Target, a DUF4936 domain-containing protein from Pandoraea: MAAMHCYVYYRVAGAQASAARALVDALFQRMAAGSSATPRLQIRCDPVTGEHDGATSDATWMELYPDVSPGFVEQLEQQAAQLGLTQLLEGGRHVECFCDAPPCA

Starting nanobody (VHH): QVQLQESGGGLVQAGGSLRLSCAASGSIYRIPIMGWYRQAPGKQRELVAAISDDLAANYANSVKGRFTISRDNAANTVYLQMNSLKPEDTAVYYCNVFRYDSSGKLSEYWGQGTQVTVSS

Folding the sequences together gives this model.
């Protein structure tokens, strides 16, 4: 069965970055009971300079959840709402999930 | 380890007010998030309000305008001021704290719960 990976991305205002980071850390901890691969938090960076979005401006964040099962996103978003992360984020959380492409046949 | 001491619950008439407190003590490097959840009989535990250590607060829609969360960072204490209480606010209220230790490890702690009963 092909592994499914889910990506959750959104904009974070600079003034909310400290609170948002703590809530993402809490979300990762609550989801860890599922014994999946370690989730990661990434911040969009400039492909030329390698510098990521700074504390003085809005930033794009991405949560990476490798190797998850169907139904994971529903549970994830329930916990994000329970923690208050959903309410903190102005533009909402955008979710896309990908599986490995099948081999030729 | 962290200990949480909750206080301030009780019985109040509709339209009344209560103030809940929860003080965290023990091995604490940083508490990024403190908050209050509640659970009514036969219902799931739900967020009421949460507040960060830089004092950004968020609220459930059902309590906006009536409840105010605040925290005292020097005392590691969170408060919930509950005004204009309604019978549907009747629940056990739980303090919730996320704490970093000095190694950067995040841990979650829950209070024992305090009963709030709002009579009509």
């Amino acid at each position: 069965m092909a592994a499914m990976h889910c990506y959750v991305y959104y904009r974070v205002a600079g003034a909310q970055a400290s609170a948002a980071r703590a809530l993402v850390d809490a979300l990762f901890q609550r989801m860890a009971a599922g014994s999946s691969a370690t989730p990661r938090l990434q911040i969009r960076c400039d492909p030329v300079t390698g510098e990521h979005d700074g504390a003085t401006s809005d930033a794009t964040w991405m949560e990476l959840y490798p190797d998850v099962s169907p139904g994971f996103v529903e549970q994830l978003e329930q916990q994000a709402a329970q923690l208050g992360l959903t309410q903190l984020l102005e533009g909402g959380r955008h979710v896309e999930c990908f599986c490995d492409a099948p081999p030729c046949a | 380890q962290v200990q949480l001491q909750e206080s301030g619950g009780g019985l109040v008439q509709a339209g009344g007010s209560l103030r809940l407190s929860c003080a965290a003590s023990g091995s604490i490097y940083r508490i990024p998030i403190m908050g209050w959840y509640r659970q009514a009989p036969g219902k799931q535990r739900e967020l009421v309000a949460a507040i960060s250590d830089d004092l950004a607060a968020n609220y459930a829609n059902s309590v906006k305008g009536r409840f105010t969360i605040s925290r005292d960072n020097a005392a590691n204490t969170v408060y919930l001021q509950m005004n204009s209480l309604k019978p549907e606010d009747t629940a056990v209220y739980y303090c919730n704290v996320f704490r970093y230790d000095s190694s950067g490890k995040l841990s979650e702690y829950w209070g024992q719960g305090t009963q709030v009963t709002v009579s009509s």

The site is mostly helical, with target A19, A22, L23, A26 and L83 forming a nonpolar patch bordered by polar side chains. The starting binder covers it with P32 and I33 (CDR1), S52 (CDR2), and F98 and L106 (CDR3). Around the edge, binder R30 hydrogen-bonds to target S18, binder Y100 to target D25, and framework Y37 to the backbone of target Q82, while binder E108 forms a salt bridge with the target's own R30. Numbering is sequential along each chain and follows no antibody scheme.

All structures and binding effects here are computed estimates, untested by experiment. Each variant makes substitutions in the best binder so far, called the reference.

## Variant 1: E108->R

E108->R is predicted to underperform the reference by a wide margin. The CDR3 glutamate pairs with target R30, and arginine puts a positive charge opposite another. The model finds no reliable binding arrangement, plausibly because attraction has become repulsion.

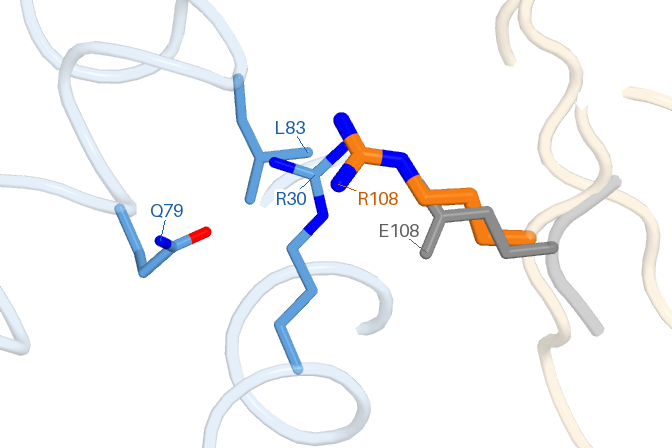
E108->R overlaid on the reference pose near target R30, Q79 and L83, with the old side chain gray, the new one orange and target residues blue. These views use one predicted model apiece and draw its polar contacts as dashes; the description keeps to bonds found in a majority of the models.

## Variant 2: D54->Q, L55->G, S102->R

With D54->Q, L55->G and S102->R, predicted binding gets better. In CDR2, D54 only grazes target A15 and S18, and Q54 makes no lasting contact. Positions 55 (CDR2) and 102 (CDR3) have no consistent partner before or after. The contacts don't explain the gain or single out a substitution, and all three carry forward.

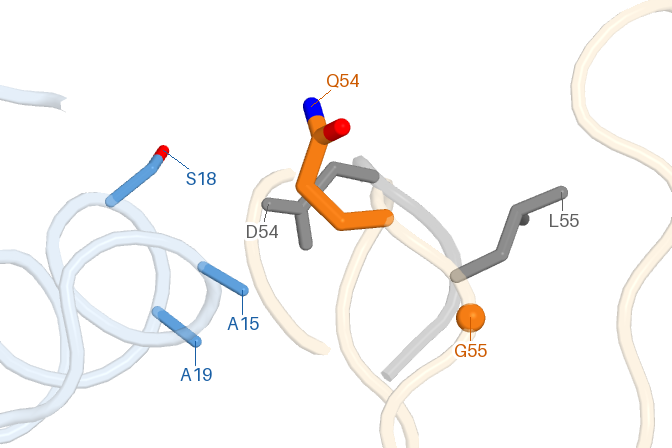
D54->Q and L55->G beside target A15, S18 and A19.

## Variant 3: I33->T, S52->L, N58->S

The predicted affinity of the I33->T, S52->L, N58->S variant drops sharply. In the reference, I33 rests against target A19 and L23, S52 brushes A19, and CDR2's N58 lies against target Q87. The variant cannot be placed with confidence. Threonine may cover the nonpolar patch poorly, or leucine may crowd it, but the effects can't be separated.

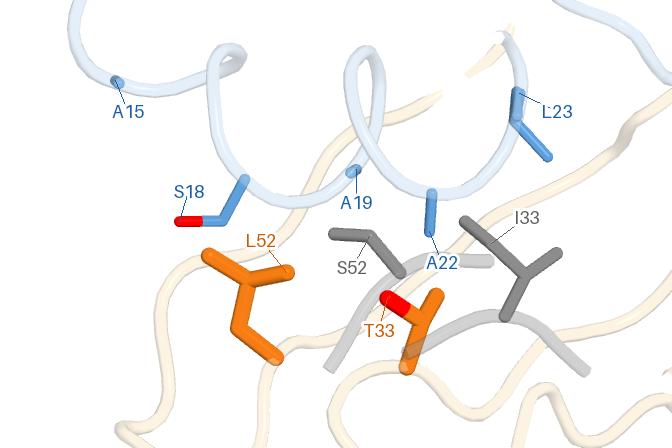
I33->T and S52->L with target A19, A22 and L23.

## Variant 4: Y59->R

Y59->R falls short of the reference in predicted binding. This CDR2 tyrosine makes glancing contact with target Q87, and arginine finds no stable partner. So small a contact hardly accounts for the loss.

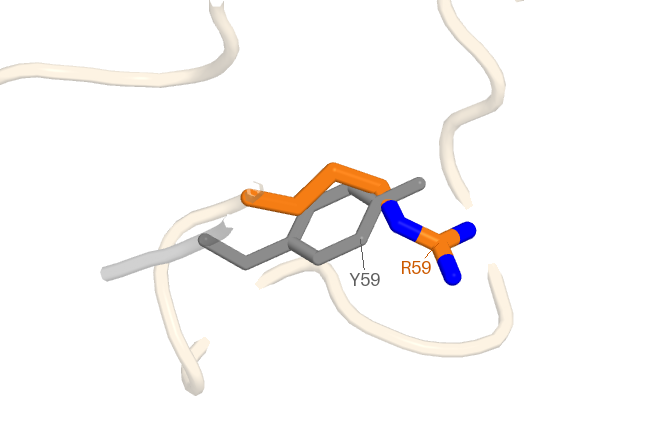
Y59->R, with no target residue near enough to draw.

## Variant 5: N58->Y, Y100->H, E108->W

When it comes to N58->Y, Y100->H and E108->W, modeled binding gets much worse. The old residues meet target Q87, D25 and R30, respectively, and no convincing complex forms with the new ones. Tryptophan cannot keep the salt bridge, which fits variant 1, though the other substitutions may also contribute.

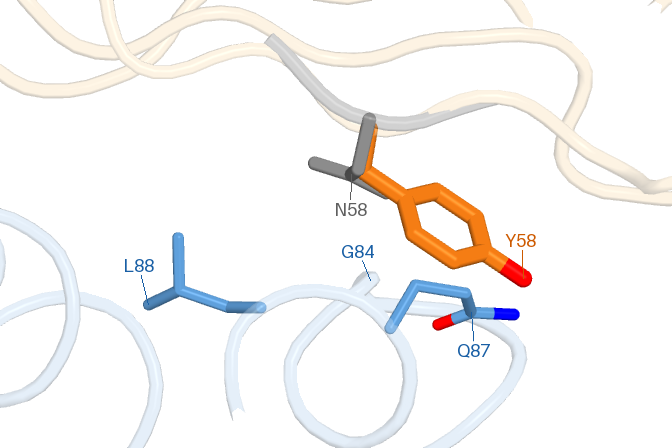
N58->Y overlaid on the reference pose near target G84, Q87 and L88.

## Variant 6: Y29->F

The Y29->F variant's predicted affinity is about unchanged. Neither ring at this CDR1 position engages the target consistently, so the hydroxyl probably matters little to the interface. The reference keeps Y29.

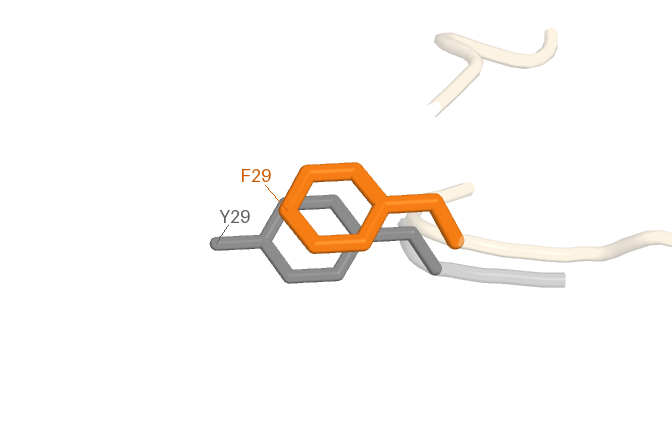
Y29->F, with no target residue within drawing range.

## Variant 7: R30->S

R30->S in the binder is predicted to outperform the reference and carries forward. The arginine's hydrogen bond to target S18 goes, and serine makes no steady contact of its own. Elsewhere, binder P32 gains packing on S18, Q54 settles against target A15, and S52 hydrogen-bonds to the A15 backbone, while Y37 stops packing against target Q82. Removing the long side chain may let CDR1 and CDR2 sit more snugly on the helix.

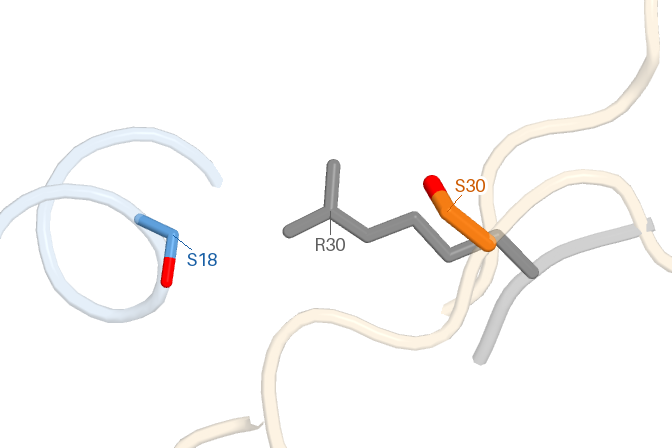
Binder R30->S next to target S18.

## Variant 8: Y100->L, L106->M, E108->S

With Y100->L, L106->M and E108->S, predicted binding gets far worse. Y100 lies on target A22 and bonds to D25, L106 covers target A22, D25 and A26, and E108 pairs with target R30. The new CDR3 yields no dependable pose. Losing both the hydroxyl and the negative charge is a likely cause, and methionine's share is unknown.

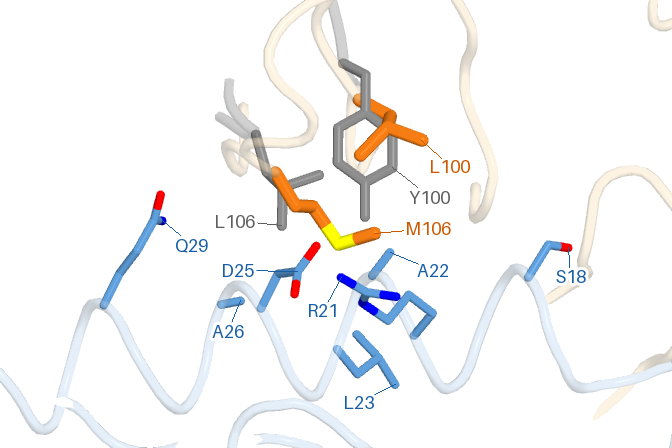
L106->M and Y100->L overlaid on the reference pose by target A22, D25 and A26.

## Variant 9: Q54->D

The Q54->D variant's computed affinity falls steeply. Glutamine packs against target A15, which the shorter aspartate scarcely reaches. The binder shifts: N58 gains a hydrogen bond to the backbone of target G84, but P32, L47 and S52 lose their contacts with target S18, Q87 and A15, respectively. Reversing this one piece of variant 2 suggests that glutamine's reach or neutrality matters, at least in the current background.

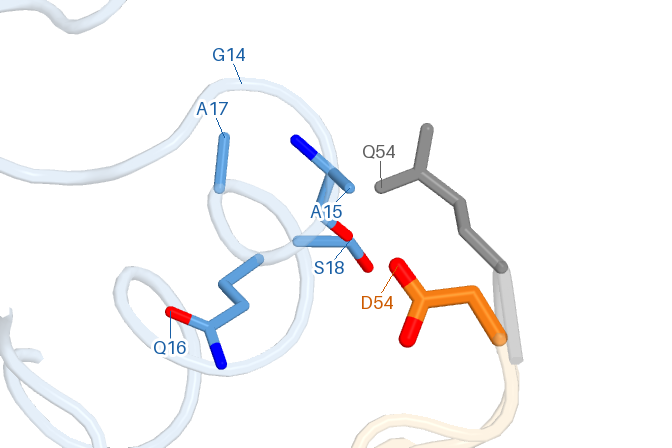
Q54->D beside target G14 through S18.

## Variant 10: N58->E

N58->E is predicted to trail the reference badly. Asparagine only skims target Q16, Q87 and L88, yet glutamate leaves the binder without a well-defined placement. Those light contacts don't explain so large an effect, although a longer, charged side chain may be hard to accommodate here.

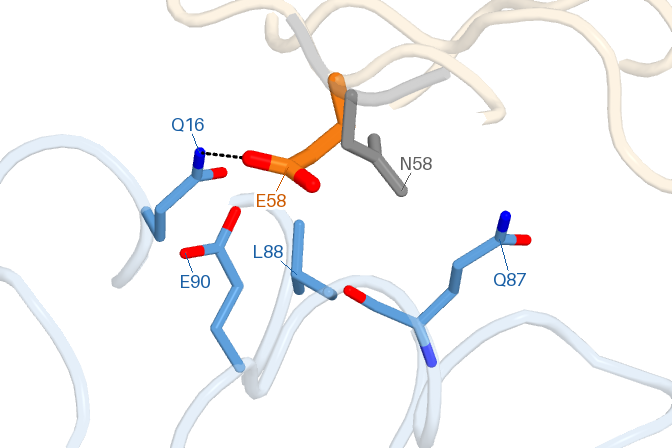
N58->E with target Q16, Q87, L88 and E90.

## Variant 11: Y100->I

As for Y100->I, modeled binding gets much weaker. Tyrosine does two jobs, packing against target A22 and hydrogen-bonding to D25. Isoleucine is shorter, branched and unable to make that bond, and no reliable pose emerges. Hydrophobicity alone appears insufficient at this position.

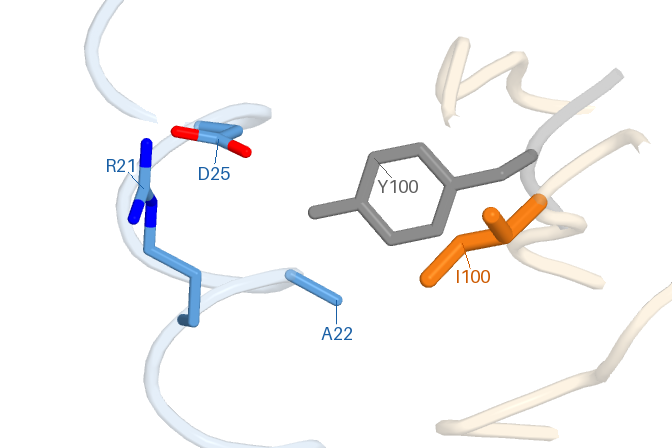
Y100->I near target R21, A22 and D25.

## Variant 12: P32->Y

The P32->Y variant's predicted affinity decreases greatly. Proline fits against target S18 and A22, whereas the tyrosine version cannot be confidently positioned. Small target side chains allow a close approach, so a large ring may not fit. Proline's restraint on the CDR1 backbone may also be missed.

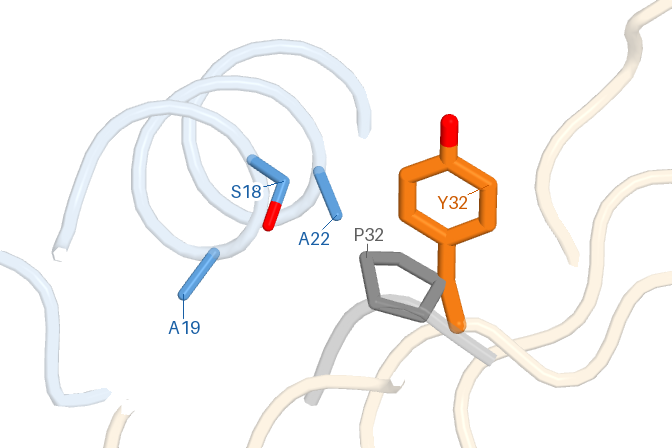
P32->Y facing target S18, A19 and A22.

## Variant 13: A56->G

A56->G beats the reference in predicted binding and takes its place. The CDR2 alanine sits against target A15 and Q16, and glycine touches them only lightly. Meanwhile, binder Q54 gains hydrogen bonds to the backbone of target G14, A17 and S18. Dropping the methyl group, or gaining glycine's backbone freedom, probably lets the loop bring Q54 onto the start of the helix.

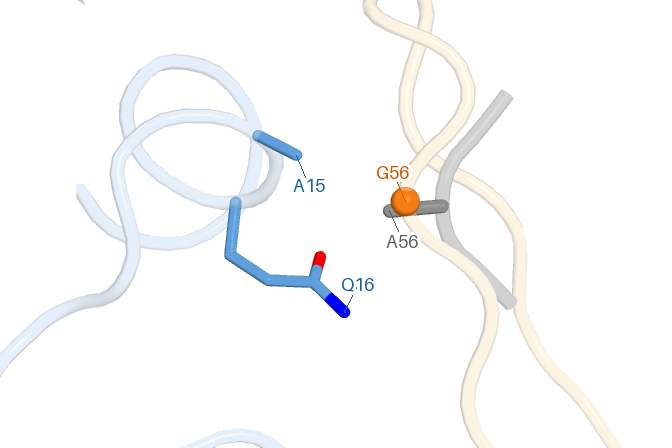
A56->G beside target A15 and Q16.

## Variant 14: I33->V, S52->R, D53->N

With I33->V, S52->R and D53->N, predicted binding gets worse. Valine keeps target L23 but loses A19. Arginine trades serine's bond to the target A15 backbone for packing on L23 and G84, and N53 lacks the bond D53 makes to target S18.

The binder moves, with Y37, L47 and N58 picking up target R30, Q82 and the A81 backbone, respectively. In exchange, P32 leaves target S18, L47 leaves Q87 and Q54 loses its bond to G14. The new contacts apparently don't repay the old, though no single substitution can be blamed.

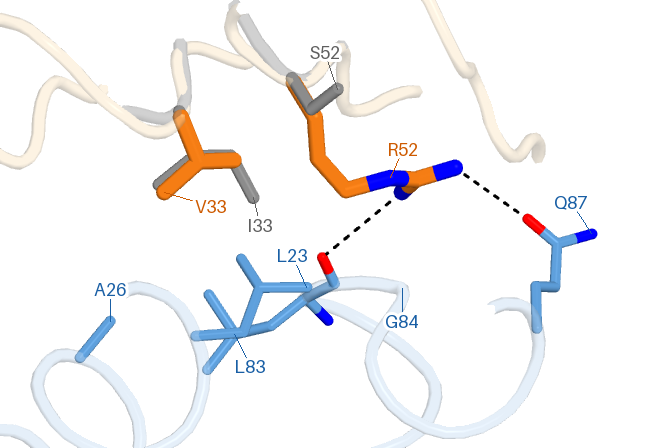
S52->R and I33->V near target L23, L83 and G84, with the old binder overlaid on the new pose.

## Variant 15: P32->V, G56->V, Y100->L

Expected affinity for the P32->V, G56->V, Y100->L variant is far lower. The substitutions replace the proline on target S18 and A22, add bulk beside A15 and Q16, and remove the hydroxyl that bonds to D25. The model settles on no trustworthy arrangement. Each position has proved sensitive on its own, so any could contribute.

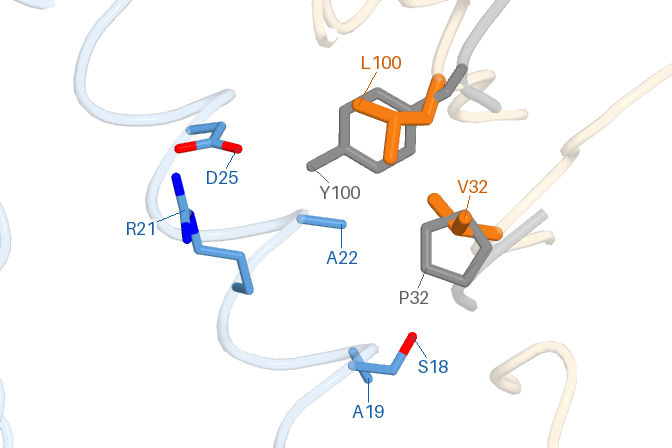
P32->V and Y100->L with target S18, A22 and D25.

## Variant 16: P32->L, A57->T, Y100->R

Together, P32->L, A57->T and Y100->R are predicted to underperform the reference heavily. R100 forms a salt bridge with target D25 in place of tyrosine's hydrogen bond, and T57 bonds through its backbone to target Q16, which alanine only brushes. However, R100 gives up the packing on target A22, and L32 loses proline's hold on S18 and A22. Binder L47 also leaves target Q87, and S52 and Q54 lose their bonds to the target backbone at A15 and G14. An attractive charge pair seems unable to offset losses this widespread.

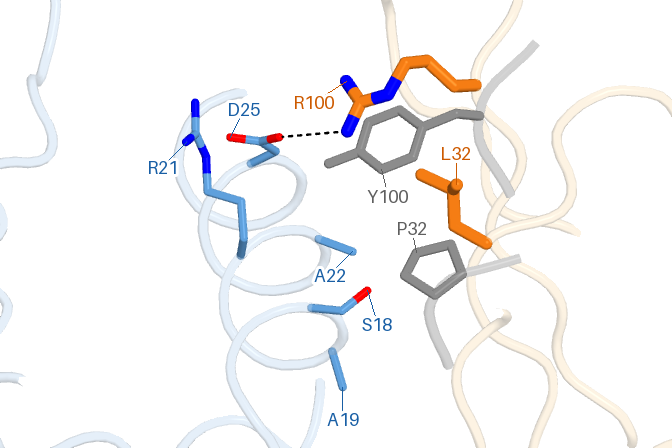
Y100->R and P32->L near target S18, A22 and D25.

## Variant 17: I33->A, N58->K, Y100->Q

When it comes to I33->A, N58->K and Y100->Q, computed binding gets far worse. Alanine has less surface than isoleucine to offer target A19 and L23. Lysine adds length and charge near target Q16, Q87 and L88, and glutamine removes the tyrosine that spans A22 and D25. With no credible pose to inspect, all remain possible causes.

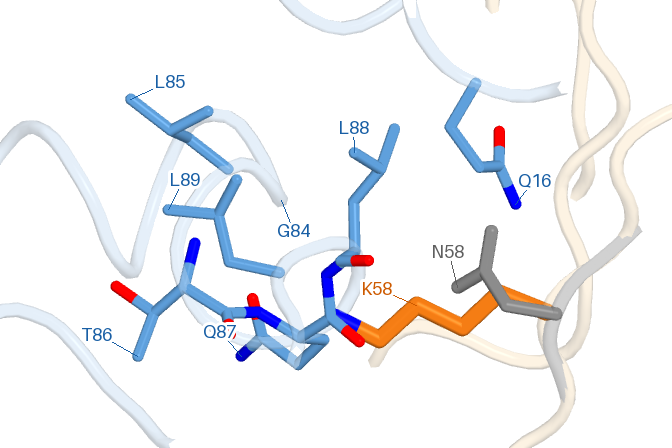
N58->K overlaid on the reference pose near target Q16, Q87 and L88.

## Variant 18: Q54->I

The Q54->I variant's predicted affinity drops a long way. Glutamine hydrogen-bonds to the backbone of target G14, A17 and S18 and to the S18 side chain, and rests against A15 and S18. Isoleucine keeps only the A15 packing. Taken with the aspartate result, this suggests that the position needs both reach and an amide that can donate and accept hydrogen bonds.

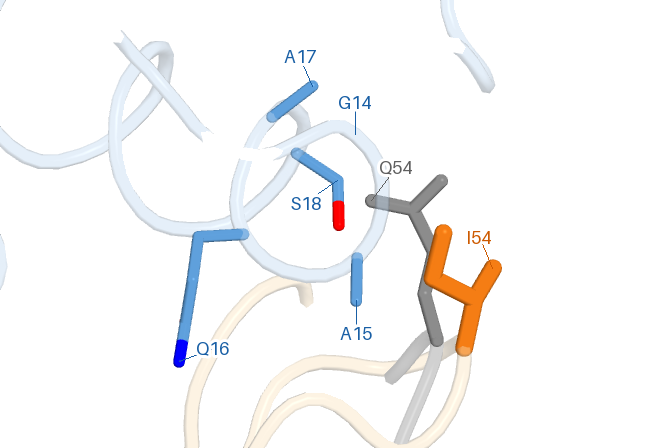
Q54->I alongside target G14 through S18.

## Variant 19: I33->R, S52->V, D53->Y

The combination of I33->R, S52->V and D53->Y is predicted to fall far below the reference. It puts a charge where isoleucine covers target A19 and L23, removes the serine that bonds to the A15 backbone, and swaps the aspartate bonded to target S18 for a bulky ring. No clear binding mode results. A charge on the nonpolar patch is a reasonable suspect, but it isn't tested alone.

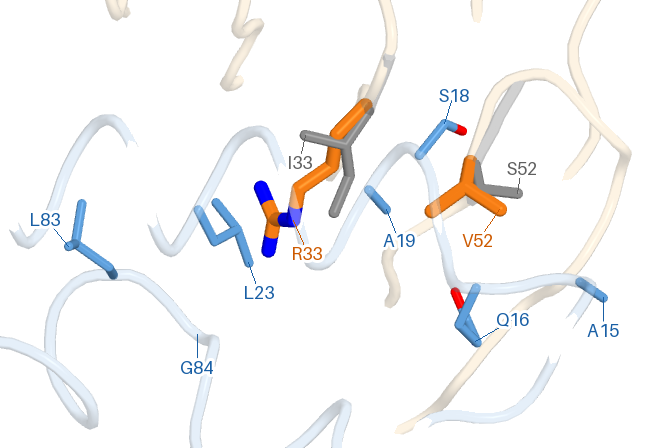
I33->R and S52->V overlaid on the reference pose by target A15, A19 and L23.

## The resulting design and what the target wants

The best design is variant 13, which carries R30->S, D54->Q, L55->G, A56->G and S102->R. It is predicted to bind far better than the start, with moderate confidence in the modeled interface.

Final sequence: QVQLQESGGGLVQAGGSLRLSCAASGSIYSIPIMGWYRQAPGKQRELVAAISDQGGANYANSVKGRFTISRDNAANTVYLQMNSLKPEDTAVYYCNVFRYDRSGKLSEYWGQGTQVTVSS

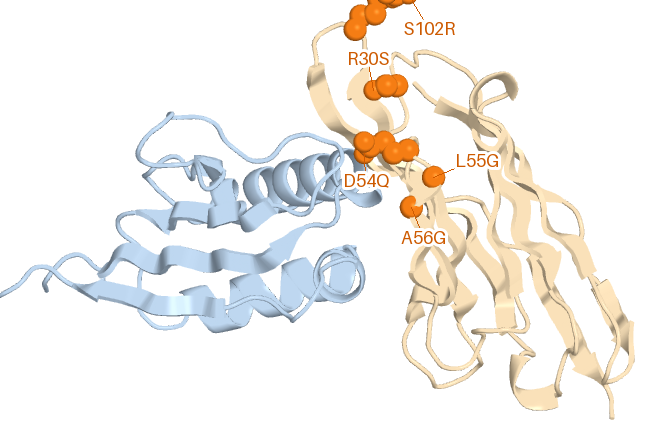
The whole final complex, with the target pale blue, the binder pale orange and side chains that differ from the start as orange spheres.

The predictions favor close-fitting nonpolar cover over target A19, A22, L23, A26 and L83, supplied by binder P32, I33, F98 and L106. Only the compact proline is tested alone. I33 and L106 change only in combinations, and F98 is never varied. Neither are framework Y37 and L47, which meet the target's L83 backbone and Q87.

Around that patch, the models favor a tyrosine at binder 100 to serve both target A22 and D25, an acid at 108 opposite target R30, and a glutamine at 54 to bond with the start of the helix, supported by the short polar S52 and D53. Small residues at binder 30 and 56 are preferred, apparently because they let their neighbors engage.

The predicted liabilities are a bulky ring at 32, aspartate or isoleucine at 54, glutamate at 58, arginine at 59 or 108, and a purely aliphatic side chain at 100. For this target, the predictions favor keeping the whole interface seated over gaining one contact at the expense of several others.